The binder, an antibody Fv, covers a surface of helices, strands and connecting loops on a heavy-metal-associated domain-containing protein from Micrococcales. All structures and binding effects here come from computer modelling, not measurement.

Target: MATTNFLVSGMHCGGCANTVRQRVEQVPGVRGLTVDPSTGMLAVDGDEDLDGAAVLAAVEQAGYEAVRA

Starting design: VH: QVQLVQSGSELKKPGASVKVSCKASEYTLTNPTINWVKQAPGQGFEWMGWINMDTGDLTYAQGFTGRFVFSLDTSVSTAYLQISSLKAEDTATYYCANVKNGALSYWGQGTTVTVSS VL: DVVMTQTPPSLPVNPGEPASISCRSSQSLDYSDYEIRLHWYLQKPGQSPQLLIYKVSNRFSGVPDRFSGSGSGTDFTLKISWVEAEDVGVYFCSQSREMRYTFGGGTKLEIK

Here is the predicted structure of the unmutated complex.
């Protein structure tokens, strides 16, 4: 298990963090996550083979943008 | 294929208001964010901001924080741009656009608003 | 705000010749990831803009391979290896860092 950190742009509300959480939770290999809308930090606990590009795509499907931190 | 259909062009007097609509008519948006972009006659583009159709979250660009209001009617998959207290400088074509791969990949056909005294 | 400066403002070209358009940003677009959010659009006469190139060098669906993009940092280039009559219009670069968009002033490509 490893933690991968991302910075998410565009979140201005608590409901926005829930939308990001719901999309990222569906990515294969995600075991847990923390999202902080005030800093934009998304910390993903996942399998060693977790596809970081799939996490970025899930954030985009929520209507936001992520970069690896 | 994402398709955005905007309301028809409008001729207005200074001081009036206009409400431009942008409907996603054929496909579910894979990215729920609708951007609004202004193009004055013979000019380039100014990004006005965006609204998230799923959450209602929004951002206005600097310069568009006063008379400009984004809104939604999710029951008909439609985003709106309302401009109040219209000025001559608001004469422009207004586009809605949807994001894919970080770019404004799909554009509405544009709505021309003409403000004439 | 990131200011985008395009050159030239007007580009008359003979059919079949190459064309090159430059775009410079006021700040580096190199960010923490490897994908630089610099894009190119074409607005043909009387039409909405259409995406040509996203993230510096990726051709959007349906865009001919005679269009290519390159660059990094603050300097970016769109090249057309072989200009055709249908390429007439105004070309715009744009950046989308942090979900905020700014556009270059445009380059009008005309057939001589």

Numbering runs sequentially along each chain. Each variant is made from, and compared with, the best design so far, called the parent.

The first variant is heavy-chain Asn52→Asp/Asp57→Gln with light-chain Asp33→Asn. In CDR-H2, Asn52 hydrogen-bonds to target Ala62 and Tyr64, while Asp57 hydrogen-bonds to target His12 and lies against Cys13 and Cys16. Asp33 has no steady partner. With these swaps, the complex is predicted to form far less readily. No reliable pose emerges, possibly because the CDR-H2 hydrogen bonds are disturbed.

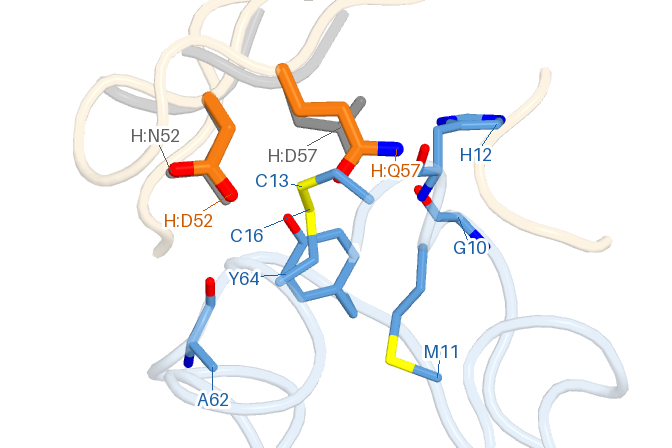
Heavy-chain Asp57→Gln/Asn52→Asp on the parent's pose near target His12, Ala62 and Tyr64, with old side chains gray, new ones orange and target residues blue. Only one of the repeated predictions is pictured each time, with dashes for its possible hydrogen bonds; the text goes by what most predictions agree on, which may be fewer bonds.

Heavy-chain Asp54→Glu/Gly102→Ser and light-chain Ser96→Ile replace residues that only graze target Arg23, Glu60 and Glu65, respectively. In the model, this variant looks like a better binder, and it becomes the parent. Glu54 forms a salt bridge with Arg23, plausibly through its longer reach. The Ser102 backbone hydrogen-bonds to Glu60, and Ile96 rests against Glu65. Any of the three may contribute.

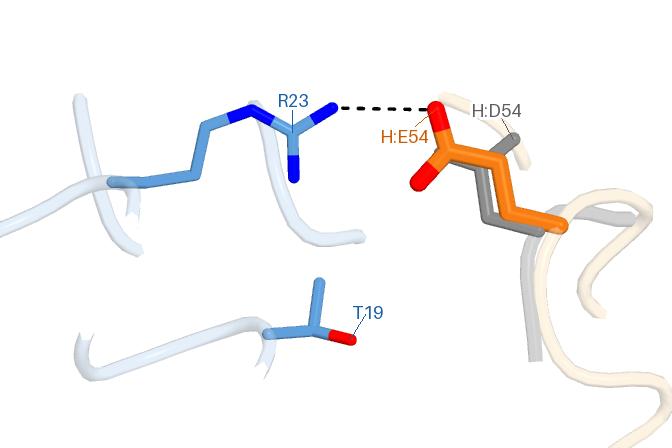
Heavy-chain Asp54→Glu beside target Thr19 and Arg23.

Light-chain Met99→Lys alters a CDR-L3 residue lying against target Ser9, Tyr64 and Glu65. Predicted affinity is essentially unchanged, and the parent stays. Lysine loses Ser9 but keeps the other two and hydrogen-bonds to the target's Gly63 backbone, suggesting that either long, flexible side chain can serve.

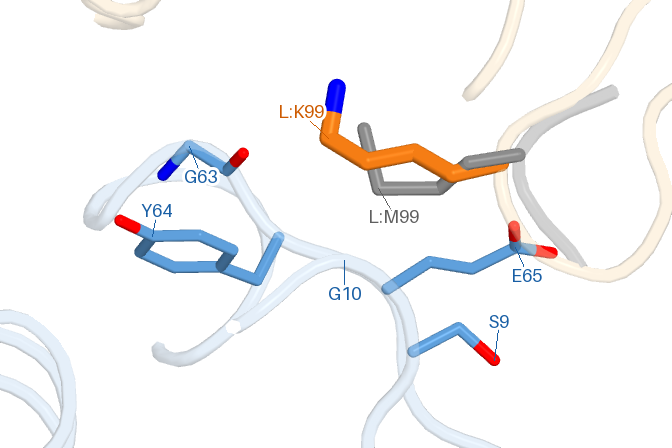
Light-chain Met99→Lys among target Ser9, Gly63, Tyr64 and Glu65.

Light-chain Ser32→Asn/Glu35→Leu/Arg37→Leu changes CDR-L1. Ser32 contacts target Val67 and Arg68, Glu35 brushes target Leu56, and Arg37 pairs with target Glu65 and hydrogen-bonds to the Ala66 backbone. The complex is predicted to be much weaker than the parent's. The model cannot place it with confidence, perhaps because leucine cannot supply arginine's salt bridge.

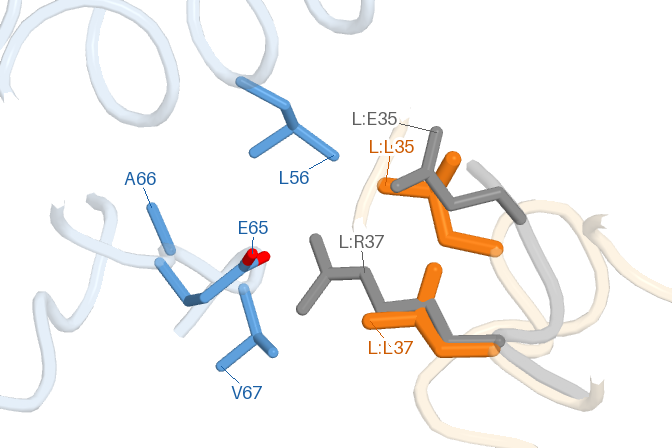
Light-chain Arg37→Leu/Glu35→Leu on the parent's pose near target Leu56, Glu65 and Ala66.

Heavy-chain Thr55→Val/Lys100→Asn comes with light-chain Tyr34→Thr. Thr55 skims target Thr19 and Tyr64, Lys100 skims target Glu60, and Tyr34 lies across target Gly52, Ala53, Leu56 and Arg68. Where these swaps are made, predicted affinity climbs, and all three are carried forward. Val55 settles against target Cys13 and Thr19, which may suit its nonpolar surface, while Asn100 remains peripheral. Thr34 meets target Val67 and the Arg68 backbone, and light-chain Asp33 gains a hydrogen bond to Arg68.

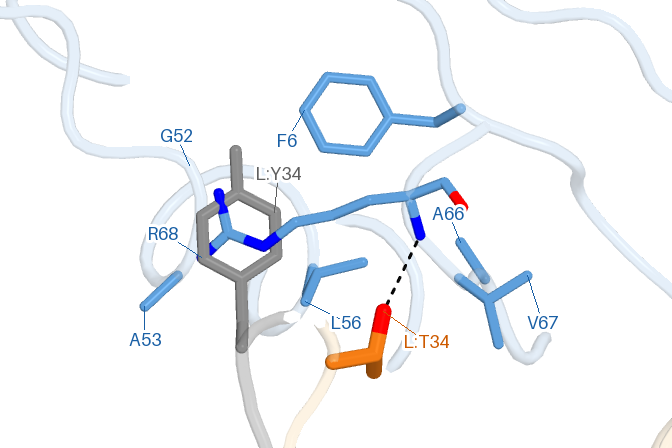
Light-chain Tyr34→Thr near target Leu56, Val67 and Arg68.

Heavy-chain Glu54→Tyr/Asn100→Asp/Asn101→His alters the partner of target Arg23 and two CDR-H3 residues by target Glu60, which Asn100 grazes and Asn101 bonds through its backbone. The variant is expected to associate less readily than the parent. His101 keeps the backbone bond, but Tyr54 gives up the salt bridge and Asp100 puts negative charge near Glu60. Both are plausible costs.

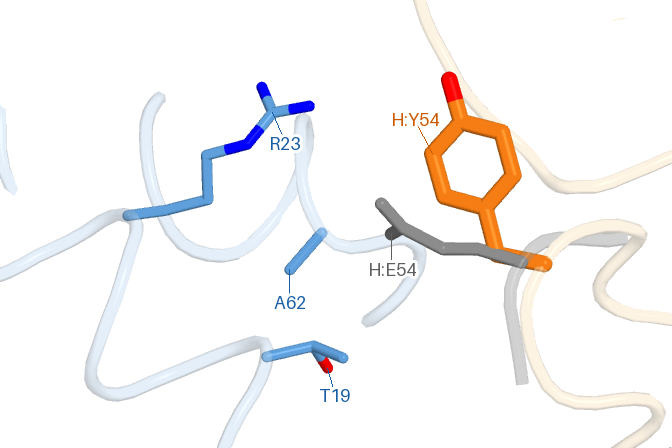
Heavy-chain Glu54→Tyr beside target Thr19 and Arg23.

In heavy-chain Glu54→Asn/Val55→Ile/Leu58→Gly, the outgoing residues respectively pair with target Arg23, lie against Cys13 and Thr19, and brush His12. This looks like a worse binder in the model. Asn54 finds no steady partner, Ile55 shifts to target Cys16, and heavy-chain Asp57 loses its bond to the His12 backbone. The missing salt bridge and a more flexible loop could both matter.

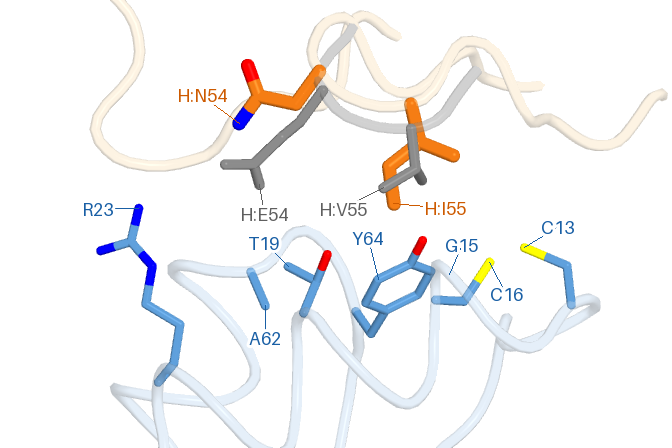
Heavy-chain Val55→Ile/Glu54→Asn near target Cys13, Cys16, Thr19 and Arg23.

Heavy-chain Pro32→Ala/Thr33→Gly/Asp57→Ile spans two loops. In CDR-H1, Pro32 rests on target Ala62 and Gly63, and Thr33 hydrogen-bonds to the Gly63 backbone. Asp57 now bonds to target Tyr64 as well as His12. The predicted outcome is a large loss of affinity, with no dependable pose. Isoleucine's side chain cannot hydrogen-bond, and the smaller residues may loosen CDR-H1.

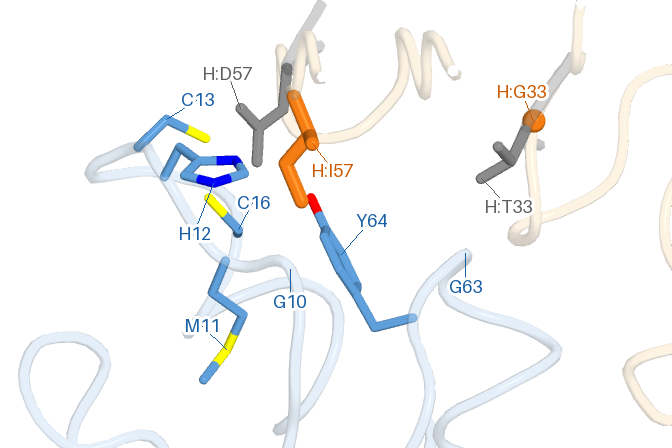
Heavy-chain Asp57→Ile/Thr33→Gly on the parent's pose near target His12, Gly63 and Tyr64.

Heavy-chain Asn52→Leu/Asp57→Glu with light-chain Asp33→Leu replaces residues that hydrogen-bond to target Ala62, to His12 and Tyr64, and to Arg68, respectively. The modelled complex is held far less tightly than the parent's, and its pose is uncertain. Glutamate keeps the charge and may simply be too long, although the accompanying swaps prevent a firm conclusion.

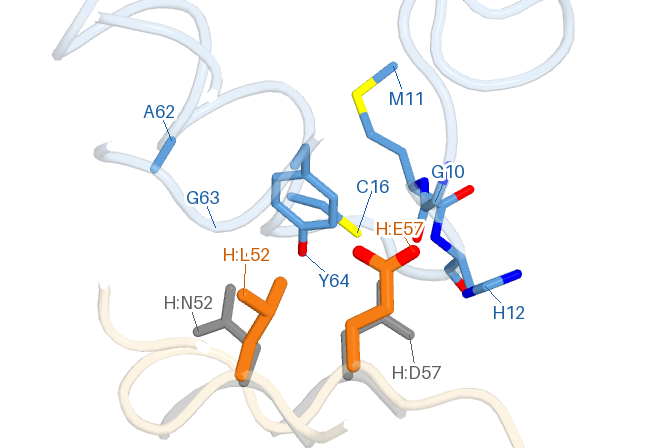
Heavy-chain Asp57→Glu/Asn52→Leu on the parent's pose near target His12, Ala62 and Tyr64.

Heavy-chain Asn31→Tyr/Glu54→Ser is combined with light-chain Glu98→Thr. Asn31 hydrogen-bonds to the target's Glu60 backbone, Glu54 pairs with target Arg23, and the Glu98 backbone bonds to target Glu65. Here predicted affinity falls sharply. Thr98 keeps its backbone bond, but Tyr31 merely lies against target Glu60 and Gln61, and Ser54 has no steady contact. Losing both polar links is a likely cause.

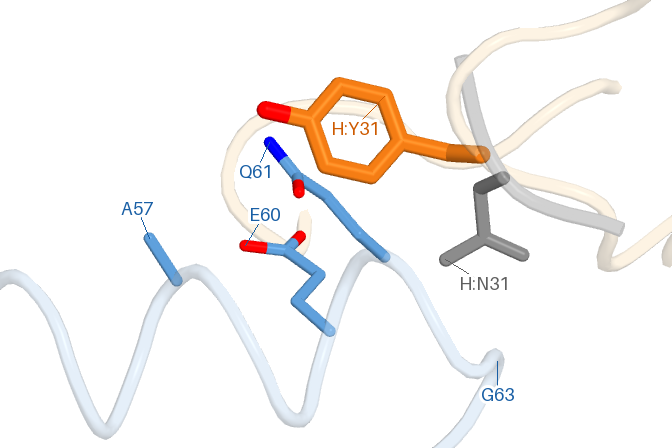
Heavy-chain Asn31→Tyr beside target Glu60 and Gln61.

Light-chain Asp33→Thr changes a residue that lies against target Arg68 and bonds to it through its backbone. The complex is predicted to form about as readily, so the parent is retained. Thr33 leaves the target, and light-chain Thr34 also loses hold of Val67 and Arg68. These edge contacts therefore seem dispensable, though light-chain Ile96 may compensate by meeting target Glu65.

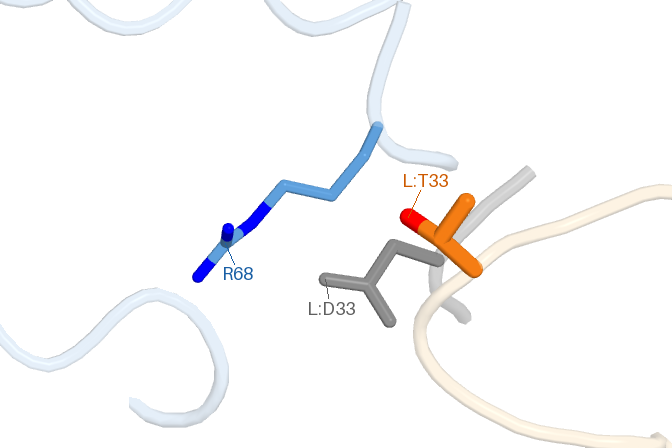
Light-chain Asp33→Thr beside target Arg68.

Heavy-chain Ser102→Gly with light-chain Thr34→Tyr/Ile96→Ser restores three starting residues. Ser102 bonds to target Glu60, Thr34 contacts target Val67 and Arg68, and Ile96 grazes target Glu65. The variant looks like a much worse binder by prediction. Gly102 loses the backbone bond, heavy-chain Val99 also leaves Glu60, and Tyr34 moves to target Leu56. A looser hold on Glu60 may be partly responsible.

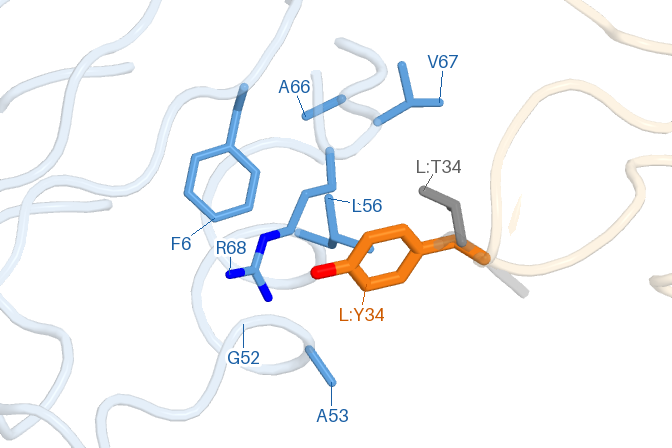
Light-chain Thr34→Tyr near target Leu56, Val67 and Arg68.

Light-chain Tyr101→Arg changes a CDR-L3 residue with no steady target contact. The predicted outcome is a gain of affinity, and this variant becomes the parent. Arg101 makes no steady contact either. Light-chain Ile96 closes on target Glu65, and heavy-chain Thr33 trades its hydrogen bond to target Gly63 for packing. These shifts do not clearly explain the gain, which may reflect loop shape or longer-range attraction to the target's glutamates.

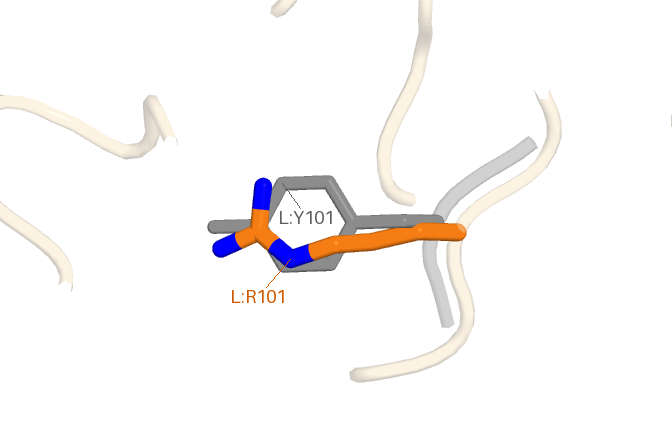
Light-chain Tyr101→Arg, with no target residue close enough to be drawn.

Heavy-chain Asp57→Lys acts on the residue bonded to target His12 and Tyr64 and nestled against Cys13 and Cys16. The complex is expected to be far weaker than the parent's, and no credible pose is found. This single swap isolates the position. Together with the glutamine, isoleucine and glutamate variants, it suggests that the site needs a short, acidic hydrogen-bond acceptor.

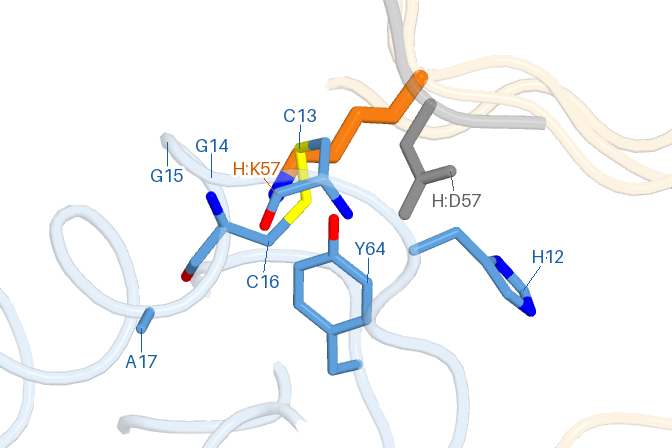
Heavy-chain Asp57→Lys on the parent's pose near target His12, Cys13, Cys16 and Tyr64.

Heavy-chain Asn31→Tyr/Asn101→Thr accompanies light-chain Arg97→Asn. Both asparagines hydrogen-bond with target Glu60, while Arg97 brushes target Glu65. With these swaps, computed affinity slips. Tyr31 lies against target Glu60 and Gln61, and heavy-chain positions 31, 101 and 102 all lose their bonds to Glu60. New salt bridges to it from light-chain Arg37 and Lys55 apparently do not compensate.

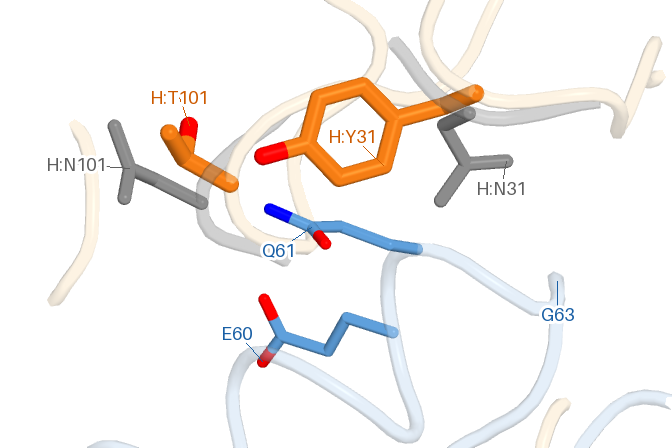
Heavy-chain Asn31→Tyr/Asn101→Thr near target Glu60, Gln61 and Gly63.

Heavy-chain Ser102→Glu is joined by light-chain Tyr31→Gly/Arg37→Ala. Ser102 bonds to target Glu60, Tyr31 grazes target Val67, and Arg37 holds target Glu65 and Ala66. The complex is predicted to assemble much less readily. Gly31 and Ala37 make no steady contact, and Glu102 keeps its backbone bond but brings its charge near Glu65. That target glutamate thus exchanges a positive neighbor for a negative one, a probable source of the loss.

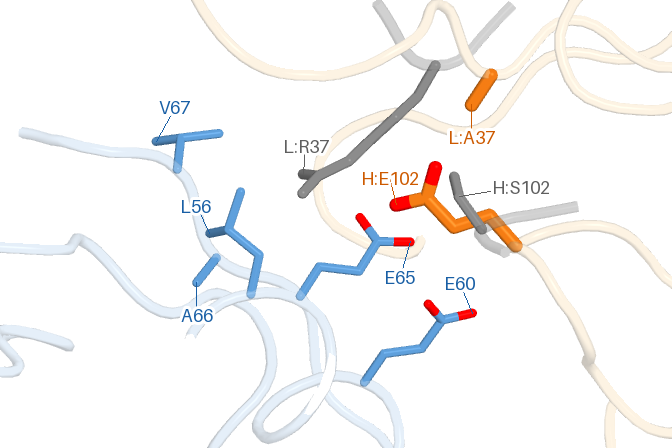
Light-chain Arg37→Ala and heavy-chain Ser102→Glu near target Glu60, Glu65 and Ala66.

Heavy-chain Glu54→Tyr with light-chain Arg37→Trp/Arg97→Leu replaces three charged residues. Glu54 engages target Thr19 and Arg23, Arg37 pairs with target Glu65, and Arg97 skims Glu65. In the model, this looks like a far poorer binder, without a settled pose. The aromatic replacements can form neither salt bridge, which probably contributes.

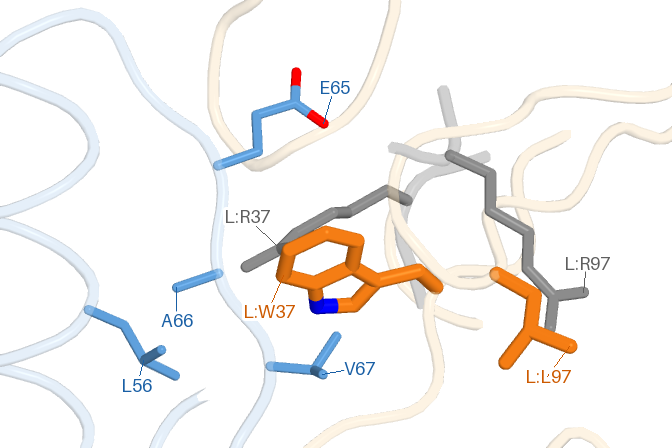
Light-chain Arg37→Trp/Arg97→Leu on the parent's pose near target Leu56, Glu65 and Ala66.

The best design overall carries heavy-chain Asp54→Glu/Thr55→Val/Lys100→Asn/Gly102→Ser and light-chain Tyr34→Thr/Ser96→Ile/Tyr101→Arg. It is predicted to bind far better than the starting design, with a confidently modelled interface.

Final design: VH: QVQLVQSGSELKKPGASVKVSCKASEYTLTNPTINWVKQAPGQGFEWMGWINMEVGDLTYAQGFTGRFVFSLDTSVSTAYLQISSLKAEDTATYYCANVNNSALSYWGQGTTVTVSS VL: DVVMTQTPPSLPVNPGEPASISCRSSQSLDYSDTEIRLHWYLQKPGQSPQLLIYKVSNRFSGVPDRFSGSGSGTDFTLKISWVEAEDVGVYFCSQIREMRRTFGGGTKLEIK

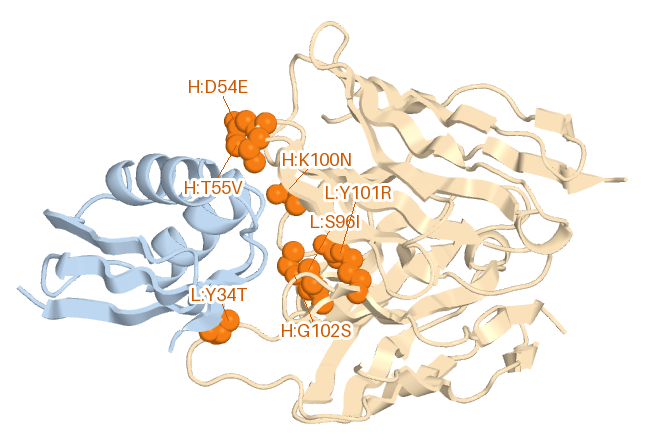
The final complex, with the target pale blue, the binder pale orange and side chains that differ from the start as orange spheres.

The predictions favor a binder that holds the target's His12 loop, Arg23, Glu60 and Glu65 together. In the heavy-chain, this means a short aspartate at 57 for target His12 and Tyr64, a glutamate at 54 to reach Arg23, and a small nonpolar valine at 55 against Cys13. Heavy-chain Asn52 bonds to target Ala62, while Asn31 and the backbone at 101 and 102 hydrogen-bond with Glu60. In the light-chain, the predictions favor arginine at 37 to pair with target Glu65, and arginine over tyrosine at 101, despite its lack of steady contact. Light-chain 99 accepts methionine or lysine, and 33 accepts aspartate or threonine.

The predictions disfavor replacing heavy-chain Asp57, removing either salt bridge, putting tyrosine at heavy-chain 31, or placing acidic CDR-H3 side chains near target Glu60 and Glu65. Most of these preferences are inferred from combined swaps, so the firmest are those for heavy-chain Asp57 over lysine and light-chain Arg101 over tyrosine.